# Designing an antibody against a mixed polar surface of GlmS

How does an antibody grip a surface where a few hydrophobic side chains lie among acids, arginines and hydroxyl groups? Burying a polar group strips away its water, a cost that a well-placed partner must repay. That is the problem posed by this site on glutamine--fructose-6-phosphate aminotransferase (GlmS) from Sulfurisphaera tokodaii.

Target sequence: VIEEIKNAERVIVIGAGTSYHAGLYFSIELNRLGINSLPVIASEYYNVRSKKGDLVFAISQSGETIDVLQGIRMMRNSGAKIISLTNVIESAIARESDYKIYMRAGPEIGVAATKTFTTQLASILFILSVLKKENLKKMEK

Starting antibody Fv: VH: QLQLQESGPGLVKPSETLTLTCTVSGGSISSSSYYWVWIRQPPGKGLEWIGHISYSGRTYYNPSLKSRVTVSVDTSKNQFSLKLNSVAATDTALYYCARTFYGDLGSAFDIWGQGTLVTVSS VL: QSALTQPASVSGSPGQSITISCTGTSSDVGSYNLVSWYQQHPGKAPELMIYKVSNRPSGVSDRFSGSKSGNTASLTISGLQAEDEADYYCSSYTSDSTWVFGGGTKLTVL

This is the structural model for those sequences.
């Protein structure tokens, strides 16, 4: 996953609702690291032209967010590779992704959407911390 | 609370165009989280999804009706509409408008109008 | 056109549990966890009972539960009551980015 992010011409980050906001944060931090990134609200997916060399980072708690699924289908058909961040093994979005990251959140209970956002951010922060360490290594050389 | 109300003619002649409007009250039609839906039910029969539209005008249609159906949205009036061309007796049905929730936690038709009966007859 | 197969009718006595099946294909029920169930009393609009295969919206009795195995989803009603007598429809998202309904099941409470 880290190598795919580093080698992508552009990282498109797609999500709906709170997943979009987690993706927005990720996209901003990727750009700060010099990685070209575009955050996309899932319901607006068809306004985005994707191409070979693009990497799509799809964020979906259930793995069944319809606008995300439709977006990754369109972008994969245009040559992009897909990474999914989801909480459900063998969900539709996970099955249709080239690479899969699974969140370790517990079952959704009551207002558990807040817990899911926290685990999405934790996964994103971990990816960013690895990328930041590789930047520091380059500077030291 | 959000409510949906269908309006339009109860009787339409064969080969003419059926036009129905759904008025949304107690909430806004402008939201990236919702799609606005038409579903029909012929007398004594089951439910048929016709299609839906986003607040920005993006549409999806039942393939069996796609050549005859247009769904539109008017955010200034908080309304969305169904147009069905070239109607026949088989288009006689109770027509519902509904809301579909599209989100991380699932999707379903969670709010329905009361329905309006449309009869296609000479 | 019903793309999903439901039994035409089911019946049960008060207090019993009954199950209504909804059989689709690998291109709908089998591929997506986007099955929902609707209850329709005579002369009334449908009401959402179950979404995402097994989730109950707020206000729906915990006597209603849903499950799925392969291409078949199921609605189970426990502790059957007279007011449960209604028509029940399943719905599923499809690989063609459309929605389909089952043909409906009339539940009779004996």
């Amino acid at each position: 996953v880290i190598e795919e992010i580093k080698n992508a011409e552009r990282v498109i980050v797609i999500g709906a609702g709170t997943s979009y906001h987690a993706g927005l944060y990720f996209s901003i931090e990727l750009n700060r690291l010099g990685i070209n990134s575009l955050p996309v609200i899932a319901s607006e997916y068809y306004n985005v032209r994707s191409k070979k060399g693009d990497l799509v980072f799809a964020i979906s708690q259930s793995g069944e967010t319809i606008d995300v699924l439709q977006g990754i289908r369109m972008m994969r058909n245009s040559g992009a590779k897909i990474i999914s961040l989801t909480n459900v093994i063998e969900s539709a979005i996970a099955r249709e992704s080239d690479y899969k990251i699974y969140m370790r959140a517990g079952p959704e209970i009551g207002v558990a959407a807040t817990k899911t956002f926290t685990t999405q951010l934790a996964s994103i922060l971990f990816i960013l911390s690895v990328l930041k360490k590789e930047n520091l290594k380059k500077m030291e050389k | 609370q959000l409510q949906l109300q269908e309006s339009g003619p109860g009787l339409v002649k064969p080969s003419e165009t059926l036009t129905l409007t759904c008025t949304v009250s107690g909430g806004s039609i402008s939201s990236s989280s919702y799609y606005w839906v038409w579903i029909r039910q012929p007398p004594g029969k089951g439910l048929e999804w016709i299609g839906h539209i986003s607040y920005s005008g993006r549409t999806y249609y039942n393939p069996s009706l796609k050549s005859r159906v247009t769904v539109s949205v008017d955010t200034s009036k908080n309304q969305f509409s169904l147009k069905l061309n070239s109607v026949a007796a088989t288009d006689t049905a109770l027509y519902y408008c509904a809301r579909t929730f599209y989100g991380d936690l699932g999707s379903a038709f969670d709010i329905w109008g009361q329905g309006t009966l449309v009869t296609v007859s000479s | 056109q019903s793309a999903l197969t439901q039994p035409a009718s089911v019946s049960g006595s008060p207090g019993q549990s009954i199950t209504i099946s909804c059989t689709g294909t690998s291109s709908d029920v089998g591929s997506y966890n986007l099955v929902s169930w609707y209850q329709q009393h005579p002369g009334k609009a449908p009401e959402l009972m179950i979404y995402k295969v097994s989730n109950r919206p707020s206000g729906v009795s915990d006597r209603f539960s849903g499950s799925k195995s392969g291409n078949t989803a199921s609605l189970t009603i426990s502790g059957l009551q007279a007011e449960d007598e209604a028509d029940y429809y399943c719905s599923s998202y499809t690989s063609d980015s459309t929605w389909v309904f089952g043909g409906g099941t009339k539940l009779t409470v004996l």

All structures and outcomes here are computed predictions, not experimental measurements. HC and LC mark the binder's heavy and light chains, each numbered sequentially. Every trial edits the parent sequence, the best design so far.

## The heavy-chain loops and neighbouring CDR-L3

Do HC Y35->K, HC R58->A and HC D104->M disrupt association with the target? Yes, predicted association is severely disrupted. In the parent sequence, HC Y35 hydrogen-bonds to target D67, HC R58 lies against target Y46, and HC D104 hydrogen-bonds to target S19 and T65. The variant cannot be placed reliably, and no single edit can be blamed.

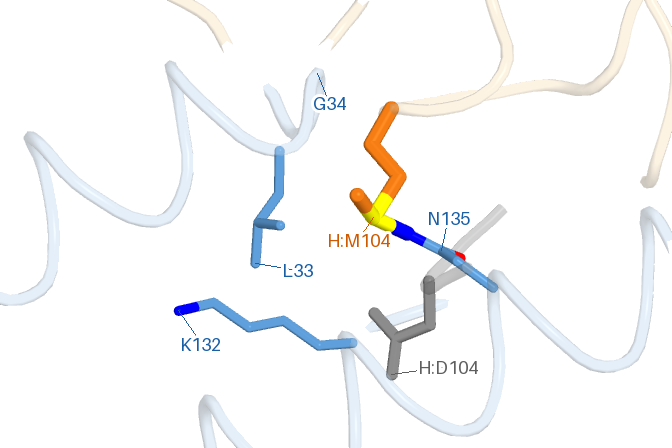
HC D104->M, with the old binder overlaid on the new pose, showing the old side chain in gray, the new in orange, and target L33, G34, K132 and N135 in blue. Here and below, any dashes link polar atoms that lie close in one sampled model; the text counts only contacts that most of the models share.

What is the best estimate of how HC S32->R, HC H52->Y and LC S97->Y affect binding? They are predicted to weaken it greatly. The original residues make at most glancing contacts, and the variant has no dependable pose to explain the loss. The starting design stays.

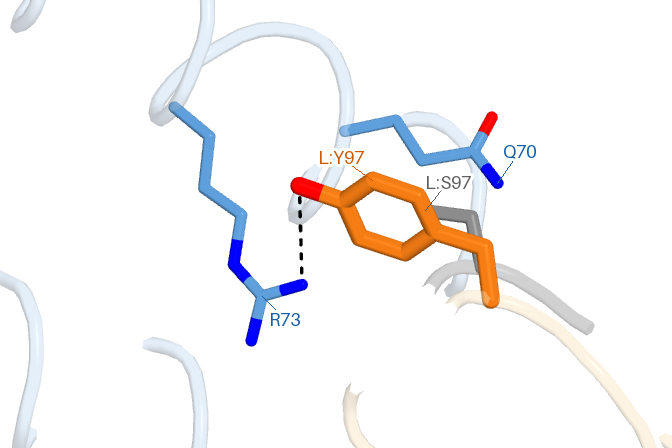
LC S97->Y beside target Q70 and R73.

Is weaker binding predicted from HC S32->R, HC H52->Y, HC S54->Y and LC S97->Y? No, better binding is predicted, and all four edits enter the parent sequence. Only HC S54->Y separates this trial from the previous one, so it is decisive in this combination. Where serine had no steady contact, tyrosine rests against and hydrogen-bonds to target S43 and E44, probably thanks to its longer reach. HC R32 now forms a salt bridge with target E44, and LC Y97 covers target Q70 and R73.

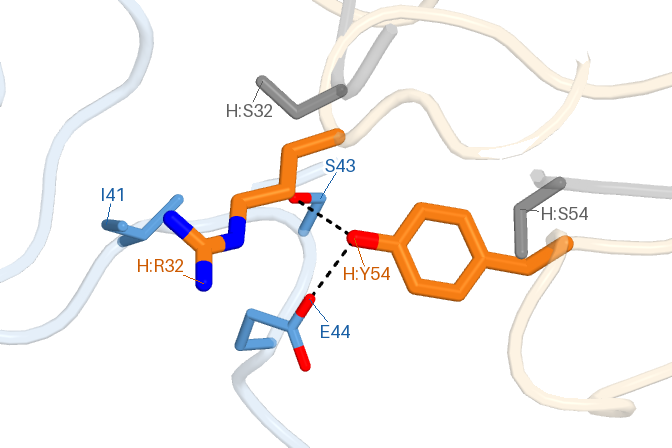
HC S32->R and HC S54->Y with target I41, S43 and E44.

After HC Y52->H and HC L105->S, does binding go down? No, it is predicted to stay about level, and the parent sequence stands. HC Y52 only grazes target Q70, and neither residue at HC 105 has a steady partner, so there seems little to lose.

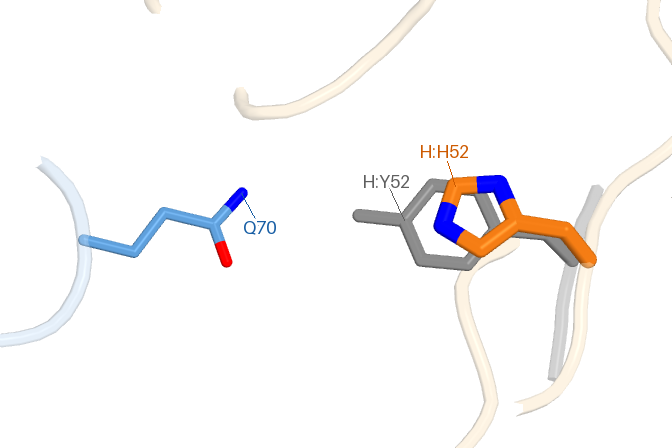
HC Y52->H near target Q70.

If we swap in HC Y52->H, LC S95->D and LC D96->S, does the binder hold on differently? Yes, its modelled hold is far weaker, and the edits are dropped. LC 95 goes from brushing target R73 to forming a salt bridge with it. However, HC Y54 loses its contacts with target E44, and HC R32 its backbone hydrogen bond to target S43. These losses may outweigh the new charge pair.

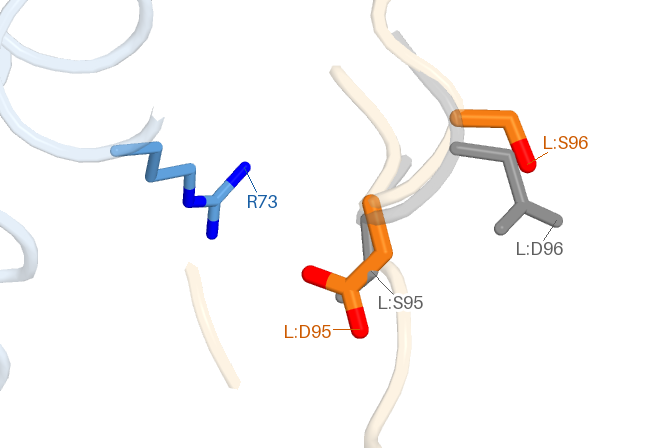
LC S95->D and LC D96->S with target R73.

## CDR-H3 and its surroundings

Do HC Y52->H and HC S107->N raise, lower or preserve binding? They probably lower predicted binding and are not kept. Asparagine sits more closely against target I66 than serine does, though a polar amide may suit that hydrocarbon poorly. Elsewhere, HC Y54 no longer rests on target E44.

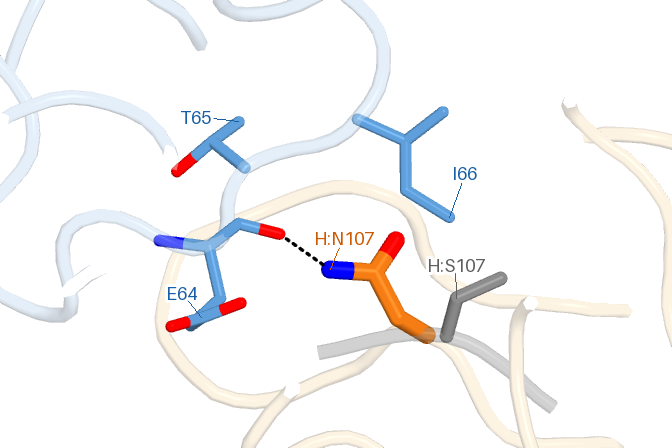
HC S107->N with target E64, T65 and I66.

Do HC Y52->H, HC F101->D and HC L105->S disrupt association? No, computed association is essentially unaffected, and the parent sequence remains. HC 101 and HC 105 lack steady target contacts before and after, which may be why they tolerate polar replacements.

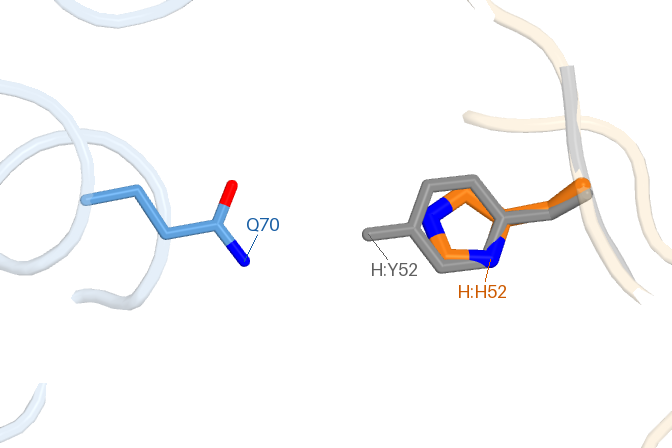
HC Y52->H beside target Q70.

By the best estimate, does HC G103->S strengthen, weaken or preserve binding? It roughly preserves it, by the computed estimate, and glycine stays. Glycine skims target A16 and T65, while serine skims only T65, so the added hydroxyl appears to find little to do.

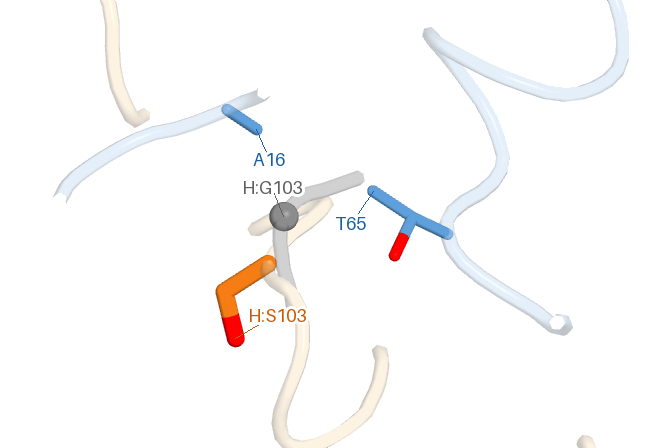
HC G103->S with target A16 and T65.

## CDR-L1 and the heavy-chain loops

Is poorer binding expected with HC F101->D, HC L105->S and LC S31->Y? No, better binding is expected, and all three edits carry forward. LC Y31 keeps serine's backbone hydrogen bond to target R95, lays its ring against target A92 and R95, and hydrogen-bonds to target E96. HC Y52 also gains a hydrogen bond to target Q70. The new tyrosine is a plausible source of the gain, although no trial isolates it.

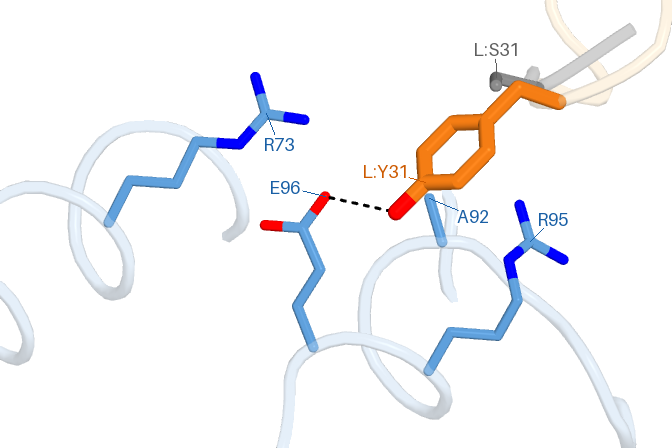
LC S31->Y with target R73, A92, R95 and E96.

After HC Y52->S, HC T100->H and LC Y31->S, does binding go down? Yes, predicted binding falls, so the parent sequence stays. LC S31 retains only the backbone bond to target R95, and HC 52 loses its bond to target Q70. HC 100 has no steady target contact as either residue.

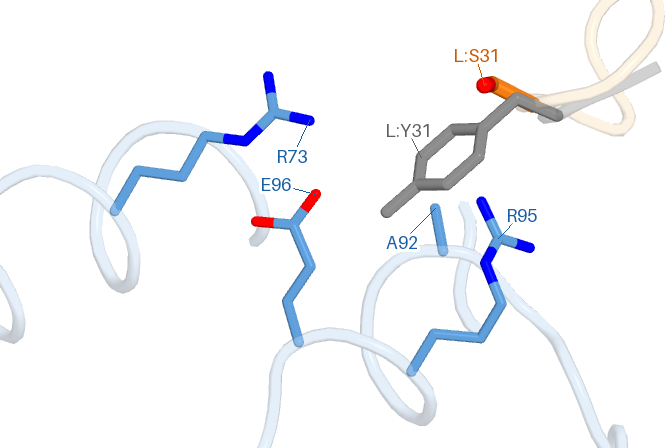
LC Y31->S beside target R73, A92, R95 and E96.

If we swap in just HC Y52->S and LC Y31->S, does the hold change? Yes, the modelled hold loosens, and the pair is set aside. The same tyrosine contacts disappear, so the decline does not require the HC 100 edit. Serine is presumably too short to replace them.

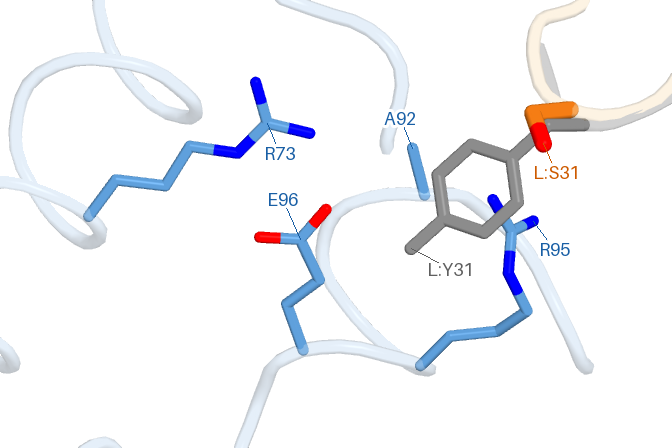
LC Y31->S with target R73, A92, R95 and E96.

Do HC Y52->H, HC S107->D and LC Y31->S raise, lower or preserve binding? They lower computed binding and are discarded. The tyrosine contacts vanish again, and aspartate only grazes target I66, where serine sat snugly. A charge beside isoleucine may be costly, but LC Y31->S is the edit common to these three declines.

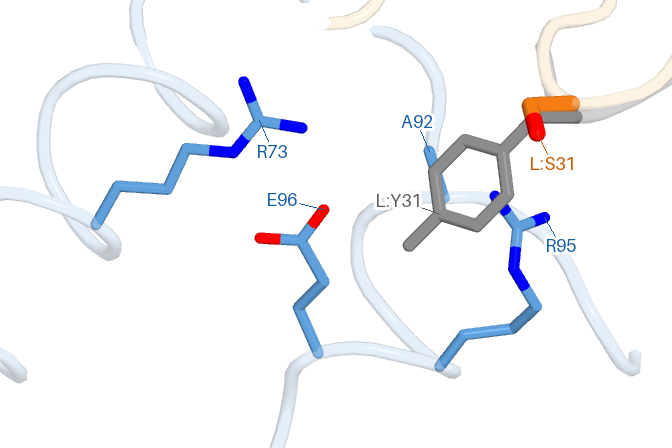
LC Y31->S near target R73, A92, R95 and E96.

## CDR-H2 and the CDR3 loops

Do HC S56->R and LC D96->S disrupt association? No, predicted association is about the same, and the parent sequence is unchanged. Arginine forms a salt bridge with target E44 where serine had no steady partner, while LC 96 stays uninvolved. Losses elsewhere, including contacts from HC Y52 and LC Y97 to target Q70, may offset the bridge.

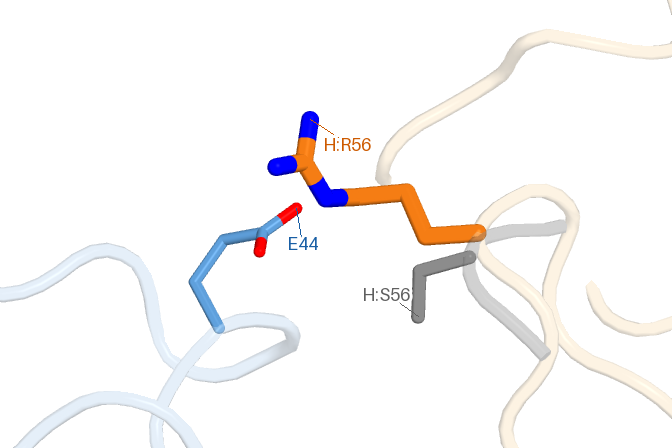
HC S56->R with target E44.

What is the best estimate for HC Y52->H, HC S56->R, HC S107->V and LC S95->G? They strengthen predicted binding and join the parent sequence. HC R56 again pairs with target E44, while HC 52 gives up target Q70 and HC 107 gives up target I66. LC G95 makes only faint contact, but LC Y32, LC N33 and LC Y97 gain contacts with target R73, E64 and I66, respectively. The light-chain loops may settle better, though the credit belongs to the combination.

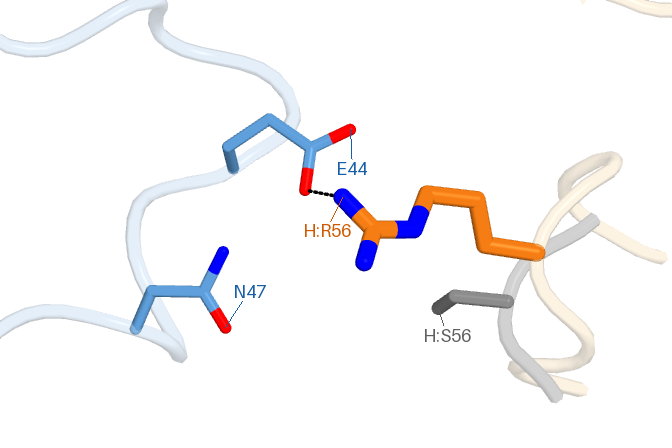
HC S56->R with target E44 and N47.

Is weaker binding predicted from HC R56->S, HC V107->S and LC G95->S? Yes, weaker binding is predicted, and the reversions are dropped. The salt bridge from HC 56 to target E44 disappears, HC S107 returns to target I66, and LC S95 merely brushes target R73. The three replaced residues evidently help as a group, but their shares are unknown.

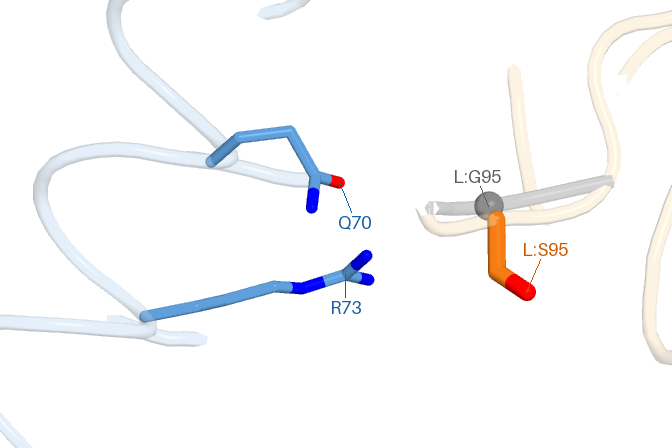
LC G95->S with target Q70 and R73.

## The whole interface

The best design, from the fourteenth trial, is predicted to bind far better than the start: VH: QLQLQESGPGLVKPSETLTLTCTVSGGSISSRSYYWVWIRQPPGKGLEWIGHIYYRGRTYYNPSLKSRVTVSVDTSKNQFSLKLNSVAATDTALYYCARTDYGDSGVAFDIWGQGTLVTVSS VL: QSALTQPASVSGSPGQSITISCTGTSSDVGYYNLVSWYQQHPGKAPELMIYKVSNRPSGVSDRFSGSKSGNTASLTISGLQAEDEADYYCSSYTGDYTWVFGGGTKLTVL

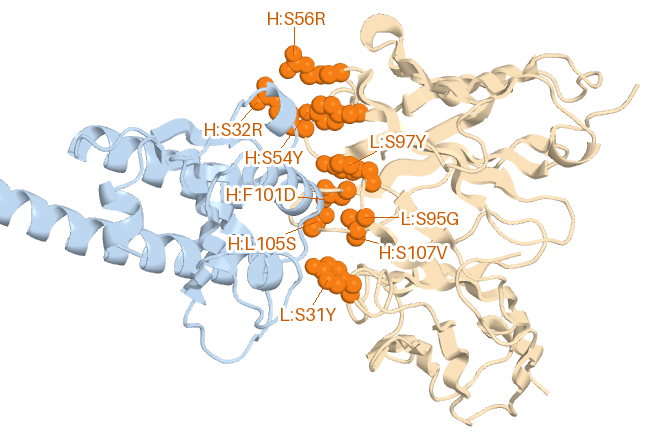
The final complex, with the target pale blue, the binder pale orange, and side chains that differ from the start as orange spheres.

The predictions favor hydrophobic and aromatic cover for target I66, supplied by HC Y102 and LC L34, Y93, Y97 and W99. Nearby polar groups keep their partners: HC Y35 for target D67, HC D104 for target S19 and T65, LC N33 for target E64, and LC Y32 for target R73.

They also favor tyrosines that both pack and hydrogen-bond, at HC 54 against target S43 and E44, and probably at LC 31 against target R95 and E96. Arginines at HC 32 and HC 56, valine at HC 107 and glycine at LC 95 are favored within their combinations, while HC 101 and HC 105 tolerate polar residues.

The predictions disfavor replacing HC Y35, R58 and D104 together, as well as the combinations that return LC 31 to serine, put aspartate at LC 95, or put aspartate or probably asparagine at HC 107. A new salt bridge does not guarantee better predicted binding, so weigh it against what the rest of the interface gives up.